# Fitting a minibinder to ribosomal protein bL9

How should a small helical protein cover a surface that mixes nonpolar side chains, exposed backbone groups and positive charges? This site on large ribosomal subunit protein bL9 from Salinispora arenicola has all three, with a patch of strands and loops beside an arginine-rich helix. Every structure and every effect on binding described here comes from computational prediction, not measurement.

Target sequence: MKIILTQEVSGLGAPGDIVEVKNGYGRNYLLPQGFAIAWTKGAEKQVTLIKRARSAREIRDLGHANEVKGQLEGLKVTLKARAGDGGRLFGSVTAAEIVAAVKAAGGPTLDRRRLELPSHIKSIGSYPVRIKLHPEVTAAFDLSVVQG

Starting binder: SNLDDILLMLYLTMMRPGQQIMLKKLRKADKIKDKKDRKKAKKKVRKRYKRFAKKVDKLMEKLFEMVEEILEEEEEEQ

Co-folded model of the target and the binder:
């Protein structure tokens, strides 16, 4: 008989696993003890949907991350900063300023906490900036820091 | 990952007592001596359980949709 486990059962599986067992074991132990529910087509469908919801969210998130990567890699990002004589910045470039510059360039809204900034942005110039959009997707773009 | 495990355990927890009630009533119906009355009693038990299971399924679908909407809103606001 087919059953769906409601908890971990050593030698059988984990909660939500659909397992074929001997009729006596299911009828006289697993089902009465509440360690499983009887398999039905409806119960199998629901358990499968819940398990697949994780995969569907991951595919959706990955697809969105790849779209954002494509937008960033095609984008020219310019950041206006205050600099003294010789092009040295009065302060350092912040992640929030970079997010604003990307948005001003017509790019996507980024999470500033995901930016990987070079620690040496002290002057006007071009700097590589990376952002981890997804565990499997990292984007890179050039940031042009100019005097404004 | 943790959210899917929580939704799965919620579903299994809601379904378990309804299954136990159905199984007890089916065992009681098996003691009916007249074959026609026994078959009728078992059919009623299964029909009642199917209505219960459908209500749980609808609740789970609504919960899943609400969770997806919350996650999408959080992404759009960031």
């Amino acid at each position: 008989m087919k059953i769906i486990l409601t908890q971990e059962v050593s030698g059988l599986g984990a909660p939500g696993d659909i397992v074929e067992v001997k009729n006596g074991y299911g009828r006289n132990y697993l089902l009465p003890q509440g360690f499983a529910i009887a398999w039905t087509k409806g119960a199998e469908k629901q358990v499968t949907l819940i398990k697949r919801a994780r995969s569907a969210r991951e595919i959706r998130d990955l697809g969105h991350a790849n779209e954002v990567k494509g937008q960033l890699e095609g984008l020219k990002v310019t950041l206006k900063a205050r600099a003294g004589d010789g092009g040295r910045l009065f302060g350092s470039v912040t992640a929030a300023e970079i997010v604003a510059a990307v948005k001003a360039a017509g790019g996507p809204t980024l999470d500033r906490r995901r930016l990987e900034l070079p620690s040496h942005i002290k002057s006007i110039g071009s700097y590589p900036v990376r952002i981890k959009l997804h565990p499997e997707v990292t984007a890179a773009f050039d940031l042009s820091v100019v005097q404004g | 990952s943790n959210l899917d495990d929580i939704l799965l355990m919620l579903y299994l927890t809601m379904m378990r007592p309804g299954q136990q009630i159905m199984l007890k009533k089916l065992r009681k119906a098996d003691k009916i001596k007249d074959k026609k009355d026994r078959k009728k009693a078992k059919k009623k038990v299964r029909k009642r359980y199917k209505r219960f299971a459908k209500k749980v399924d609808k609740l789970m679908e609504k919960l899943f949709e609400m969770v997806e909407e919350i996650l999408e809103e959080e992404e759009e606001e960031q």

The 78-residue binder meets the site with two helices. Each variant is made from the best design so far, the incumbent, and compared with it. Residues belong to the binder unless marked as the target's.

## 1. Q19T

Problem: What does replacing Gln19 in helix 1 with the shorter threonine do?

Solution: Q19T is predicted to boost binding and is carried forward. Both residues lie against target Ile37 and Ala38 and hydrogen-bond to the latter's backbone. The differences arise nearby: Leu12 gains contact with target Ile37, and Gln20 moves its hydrogen bond from the backbone of target Leu31 to that of target Pro32. A shorter side chain may let the helix settle closer.

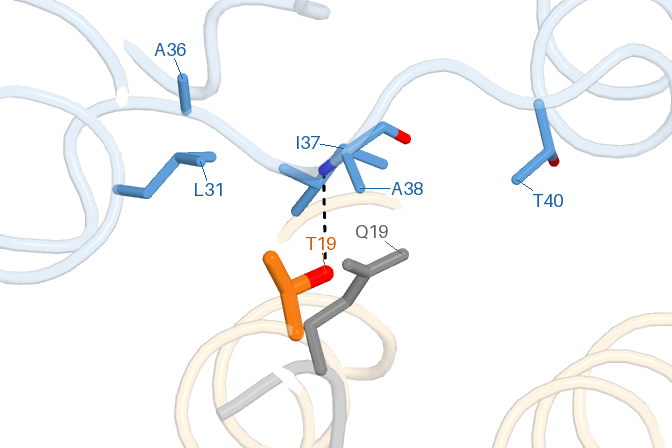
Q19T, with the old side chain gray, the new one orange, and target residues including Ile37 and Ala38 blue. In every panel, a dashed line is a polar contact in that particular model; the description keeps to bonds found in a majority of the models.

## 2. L71W

Problem: How does a bulky tryptophan fare in place of Leu71 in helix 2?

Solution: Predicted binding is about the same, so the incumbent stays. Leucine touches target Arg57, and tryptophan also reaches target Arg60. However, Glu68 loses its salt bridges to both arginines and Tyr11 loses target Ile50, which may cancel the gain.

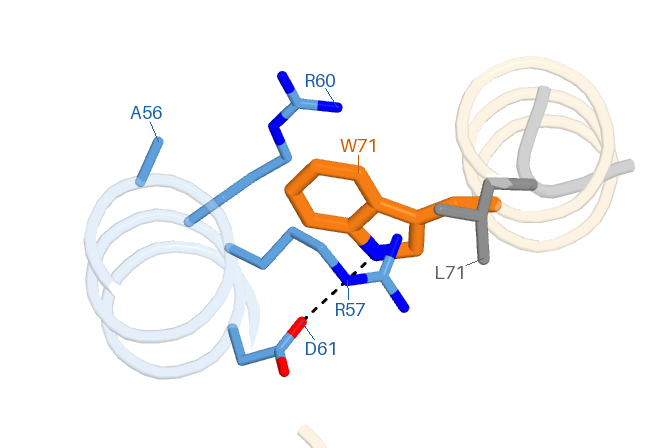
L71W beside target Arg57 and Arg60.

## 3. L8H/L12Q

Problem: What follows when Leu8 and Leu12 in helix 1 become histidine and glutamine?

Solution: The pair is predicted to diminish binding greatly. In the incumbent, Leu8 meets target Gly16, Val47 and Ile50, while Leu12 meets target Thr6, Pro15 and Ile37. The variant cannot be placed reliably. Burying polar groups on this largely nonpolar patch is probably costly, though the two mutations' effects cannot be separated.

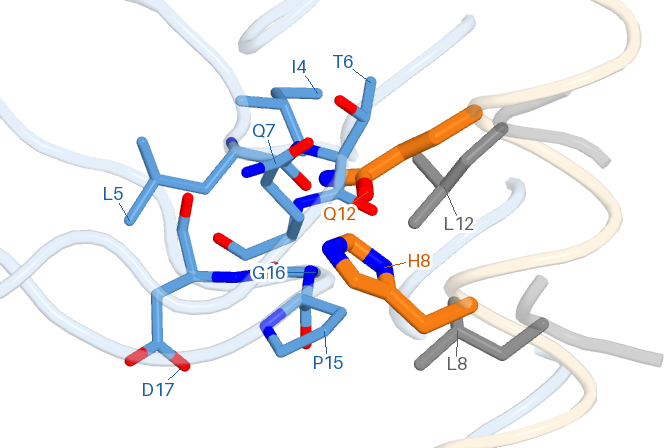
L8H/L12Q laid onto the incumbent's pose, near target Thr6, Pro15 and Gly16.

## 4. L12M

Problem: What if Leu12 alone changes, to methionine?

Solution: The predicted effect is negative. Methionine keeps target Thr6 and Ile37 but loses target Pro15, as does Met9. Asp4 and Asp5 also lose salt bridges to target Arg57 and Arg54. Although Leu8 picks up the proline, branched leucine seems to fit position 12 better than a flexible chain.

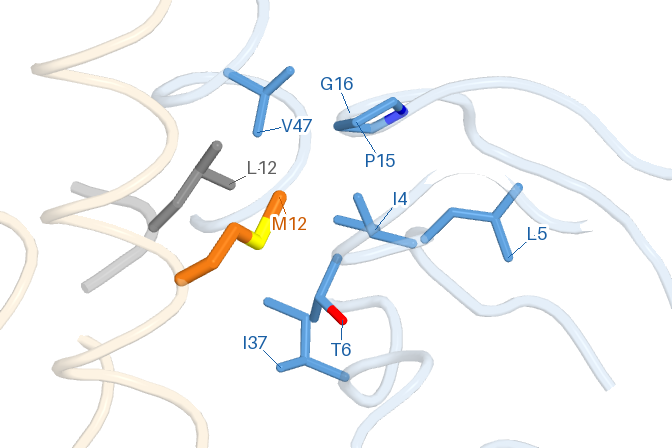
L12M among target Thr6, Pro15 and Ile37.

## 5. D30F

Problem: Asp30, far along helix 1, becomes phenylalanine. How does the complex respond?

Solution: D30F is predicted to destabilize it. Neither residue makes a lasting target contact, and the distant salt bridge from Asp5 to target Arg54 disappears. Local contacts do not explain the result.

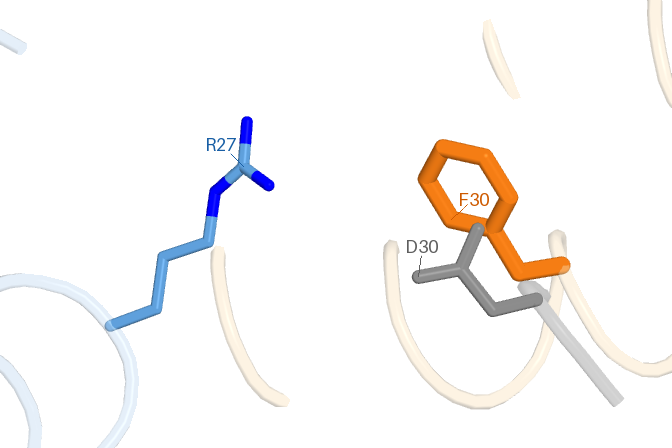
D30F with target Arg27.

## 6. R16H

Problem: What is the effect of histidine in place of Arg16 in helix 1?

Solution: The predicted effect is strongly negative. Arginine rests against target Gly34, in a loop, whereas the variant has no dependable binding geometry. Histidine is shorter and mostly uncharged, so lost reach or lost charge could be responsible.

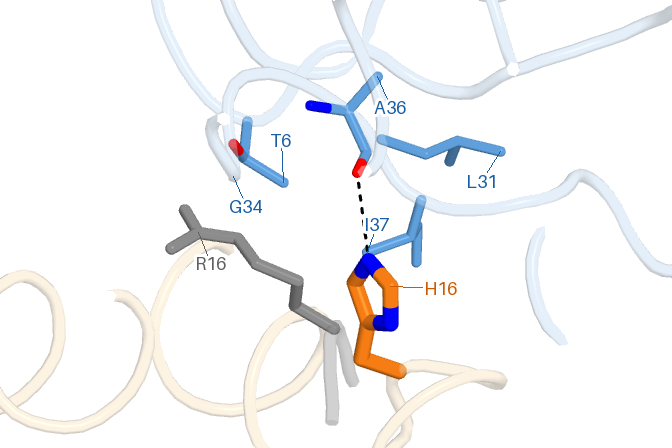
R16H near target Thr6, Gly34 and Ile37.

## 7. F64G

Problem: What happens when Phe64 in helix 2 becomes glycine?

Solution: The predicted effect is roughly neutral, and the incumbent remains. The ring's contacts with target Ile50 and Ala53 vanish, as does Leu8's contact with that isoleucine. These contacts appear dispensable in this design, despite the ring's size.

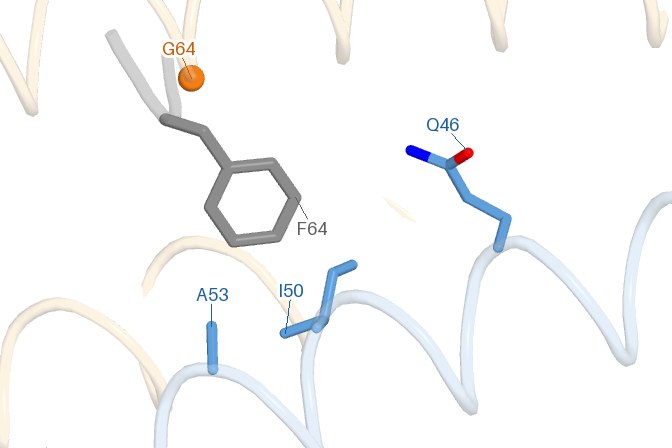
F64G beside target Gln46, Ile50 and Ala53.

## 8. L7N

Problem: How does asparagine, similar in size but polar, compare with Leu7 in helix 1?

Solution: L7N is predicted to destabilize the complex severely. Leucine only grazes target Ile50, yet the variant's placement becomes uncertain. So small a contact hardly explains the loss. Leucine may support the binder's own fold, and asparagine is a poorer helix former.

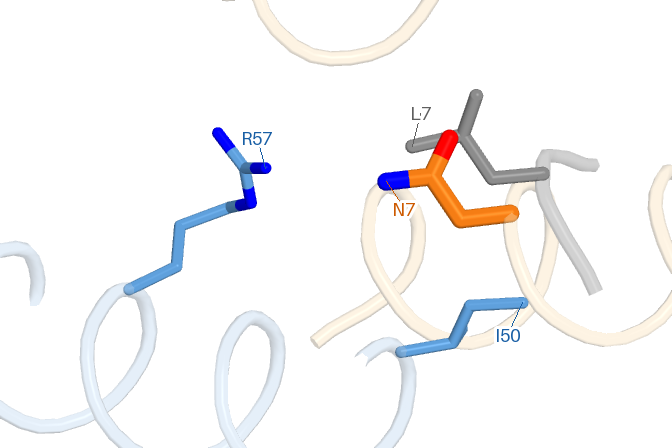
L7N laid onto the incumbent's pose, with target Ile50 and Arg57.

## 9. F64Y/E75D

Problem: In helix 2, Phe64 becomes tyrosine and Glu75 becomes aspartate. What is the net effect?

Solution: Predicted binding hardly moves, and neither mutation is kept. Tyrosine retains target Ala53 but loses target Ile50. Aspartate preserves the salt bridge to target Arg60 while sitting near the like charge of target Asp61. Together these changes seem tolerable.

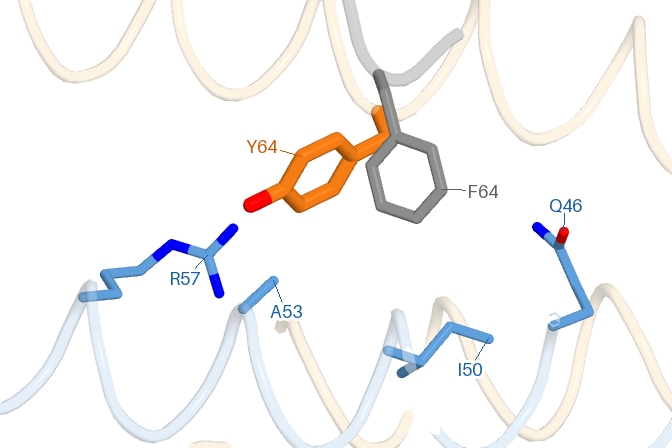
F64Y near target Ile50 and Ala53.

## 10. T19M

Problem: What does methionine do in place of Thr19?

Solution: T19M is predicted to diminish binding. Methionine still touches target Ile37 and Ala38, but the hydrogen bond to the alanine's backbone is gone. Leu12 also loses target Ile37, and binder Arg27 loses its bond to the backbone of target Arg27. Glutamine and threonine both make the bond that methionine lacks, suggesting that a polar group matters here.

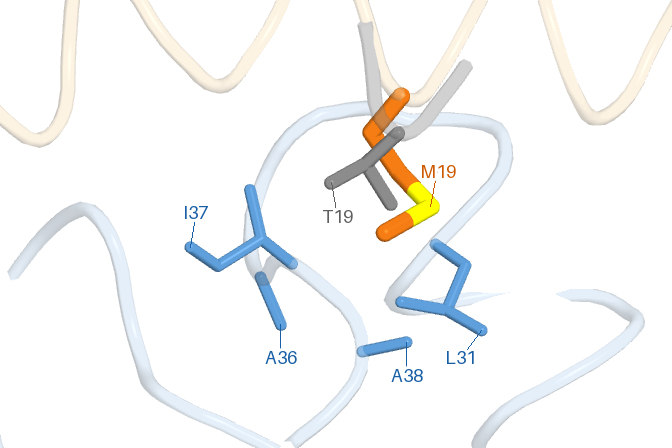
T19M beside target Ile37 and Ala38.

## 11. D30L

Problem: How does the design respond to leucine in place of Asp30?

Solution: Binding is predicted to fall sharply. Aspartate has no persistent target partner, and the variant cannot be positioned with confidence, so contacts offer no explanation. Since both nonpolar replacements do harm, aspartate may help maintain the binder's own structure, perhaps through the lysines and arginines around it.

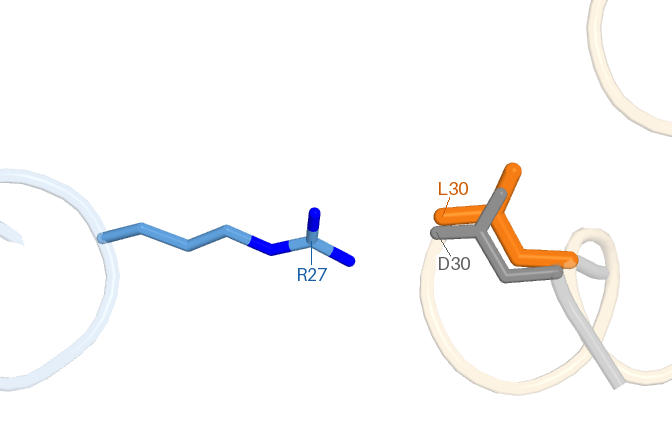
D30L laid onto the incumbent's pose, with target Arg27.

## 12. E61K/E68N

Problem: Glu61 and Glu68 in helix 2 become lysine and asparagine. What does this shift in charge do?

Solution: The pair is predicted to stabilize the complex, and this variant becomes the incumbent. Position 61 has no stable target contact before or after. Glu68's salt bridges to target Arg57 and Arg60 give way to a hydrogen bond from Asn68 to target Arg57, and Tyr11 loses target Ile50. These contacts do not explain the gain, and neither mutation can be credited alone.

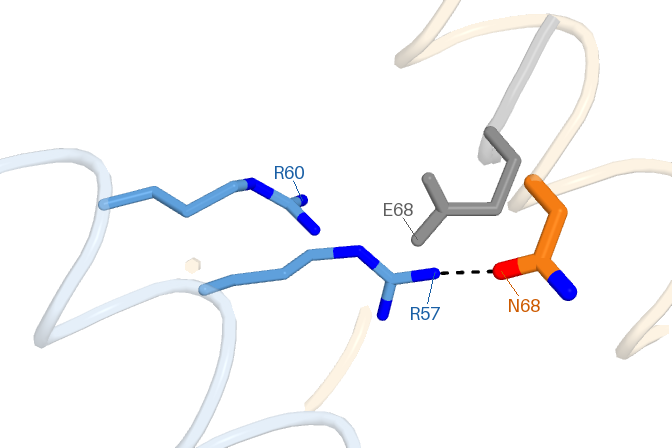
E68N with target Arg57 and Arg60.

## 13. D4L

Problem: What happens when Asp4, at the start of helix 1, becomes leucine?

Solution: The predicted effect is positive, and D4L joins the incumbent. Aspartate lies against target Arg54 and Arg57, forming a salt bridge with the latter. Leucine instead meets target Ala53 and Arg54. Leu7 now settles against target Ile50, while Asn68 loses its hydrogen bond. Nonpolar contact with alanine and arginine's carbon chain plausibly outweighs the lost polar interactions.

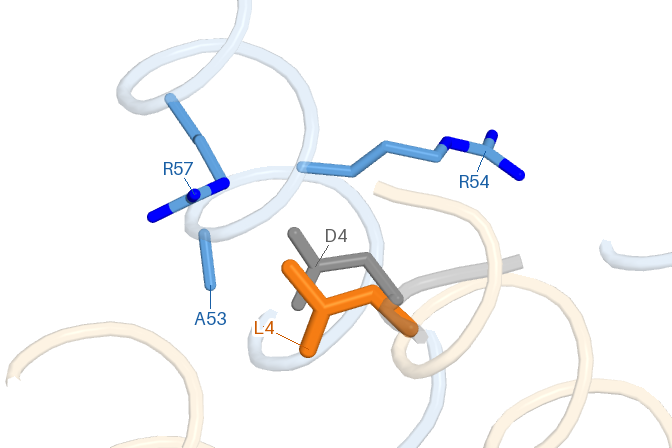
D4L beside target Ala53, Arg54 and Arg57.

## 14. R16K

Problem: How does lysine compare with Arg16?

Solution: R16K is predicted to leave binding essentially unchanged, so arginine stays. Lysine keeps the contact with target Gly34 and adds target Thr6. Taken with the histidine variant, this suggests that the position suits a long, positive side chain.

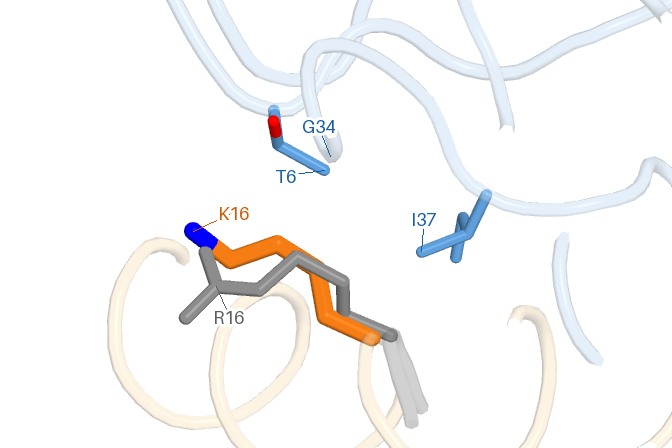
R16K near target Thr6, Gly34 and Ile37.

## 15. F64L/L71A

Problem: In helix 2, Phe64 becomes leucine and Leu71 becomes alanine. What results?

Solution: The pair is predicted to diminish binding. In the incumbent, Phe64 spans target Leu49, Ile50 and Ala53, of which leucine keeps only the first. Ala71 merely brushes target Arg57, where Leu71 rests, and Leu12 loses target Ile37. The earlier tolerance of F64G points toward position 71, but that was a different incumbent and no variant isolates L71A.

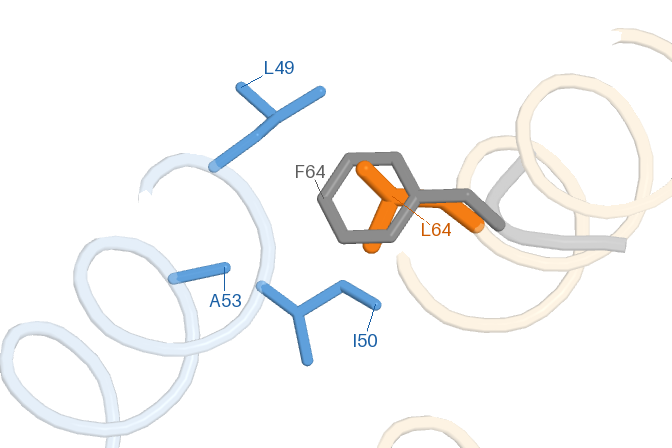
F64L with target Leu49, Ile50 and Ala53.

## 16. N68Q

Problem: What does lengthening Asn68 to glutamine do?

Solution: The predicted effect is negligible, and asparagine remains. In this incumbent Asn68 has no regular target contact, and glutamine only skims target Ala53. The added length apparently finds little to engage.

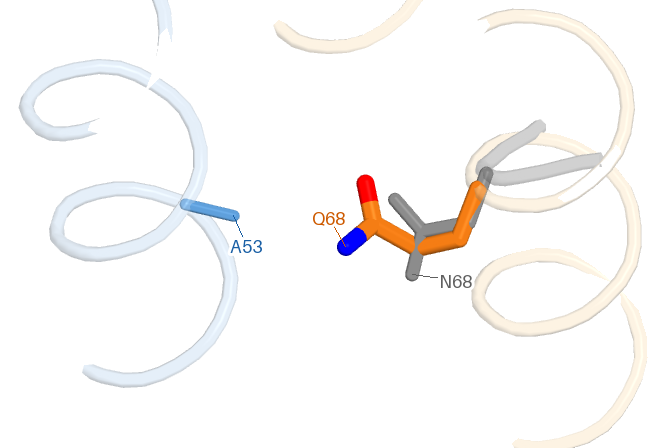
N68Q near target Ala53.

## 17. L71Y

Problem: How does tyrosine fare in place of Leu71?

Solution: The complex is predicted to be about as stable as before, so the incumbent stands. Both side chains lie against target Arg57. As with tryptophan, an aromatic ring seems to offer no net advantage over leucine.

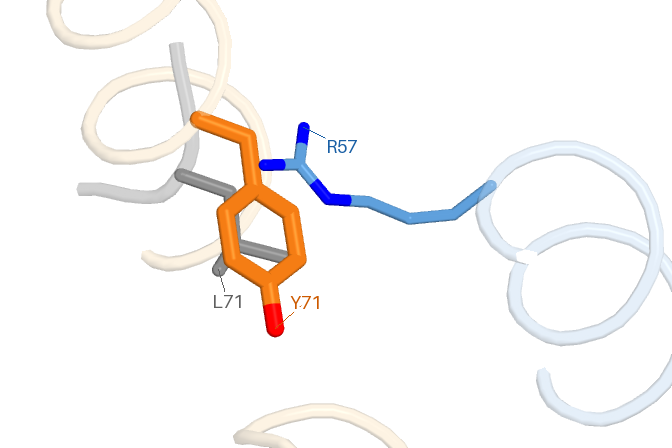
L71Y beside target Arg57.

## What this target wants

The best design carries D4L/Q19T/E61K/E68N. It is predicted to bind far better than the start, with a confidently modelled interface.

Final binder: SNLLDILLMLYLTMMRPGTQIMLKKLRKADKIKDKKDRKKAKKKVRKRYKRFAKKVDKLMKKLFEMVNEILEEEEEEQ

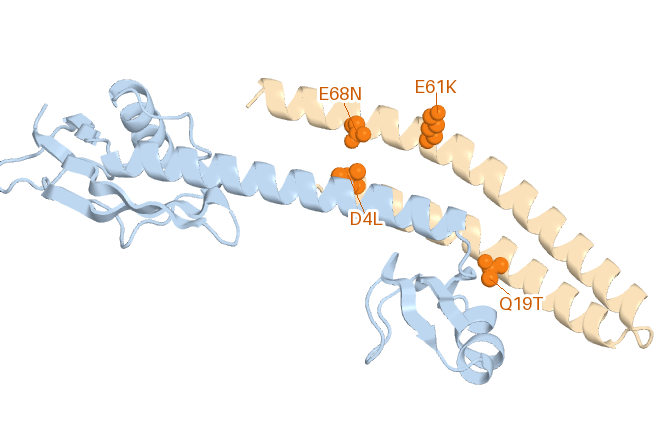
The final complex, with the target pale blue, the binder pale orange, and side chains that differ from the start as orange spheres.

The predictions favor an interface carried mainly by helix 1, with leucines at positions 4, 7, 8 and 12. The first three meet the target helix at Val47, Ile50, Ala53 and Arg54, while Leu12 covers target Thr6, Pro15 and Ile37. Further along, they favor arginine or lysine at position 16, beside target Gly34, and a compact hydrogen-bonding threonine at position 19, against the backbone of target Ala38.

Helix 2 appears more forgiving. Position 71 accepts leucine or an aromatic residue against target Arg57, and either acidic residue at position 75 pairs with target Arg60. Lys61 with a neutral amide at position 68 is preferred to the original glutamates, so the target's arginines need not all have acidic partners.

The predictions argue against making positions 8 and 12 polar together, asparagine at 7, methionine at 12 or 19, histidine at 16, and shrinking 64 and 71 together. They also favor keeping Asp30 over a nonpolar replacement, even though it has no lasting contact with the target.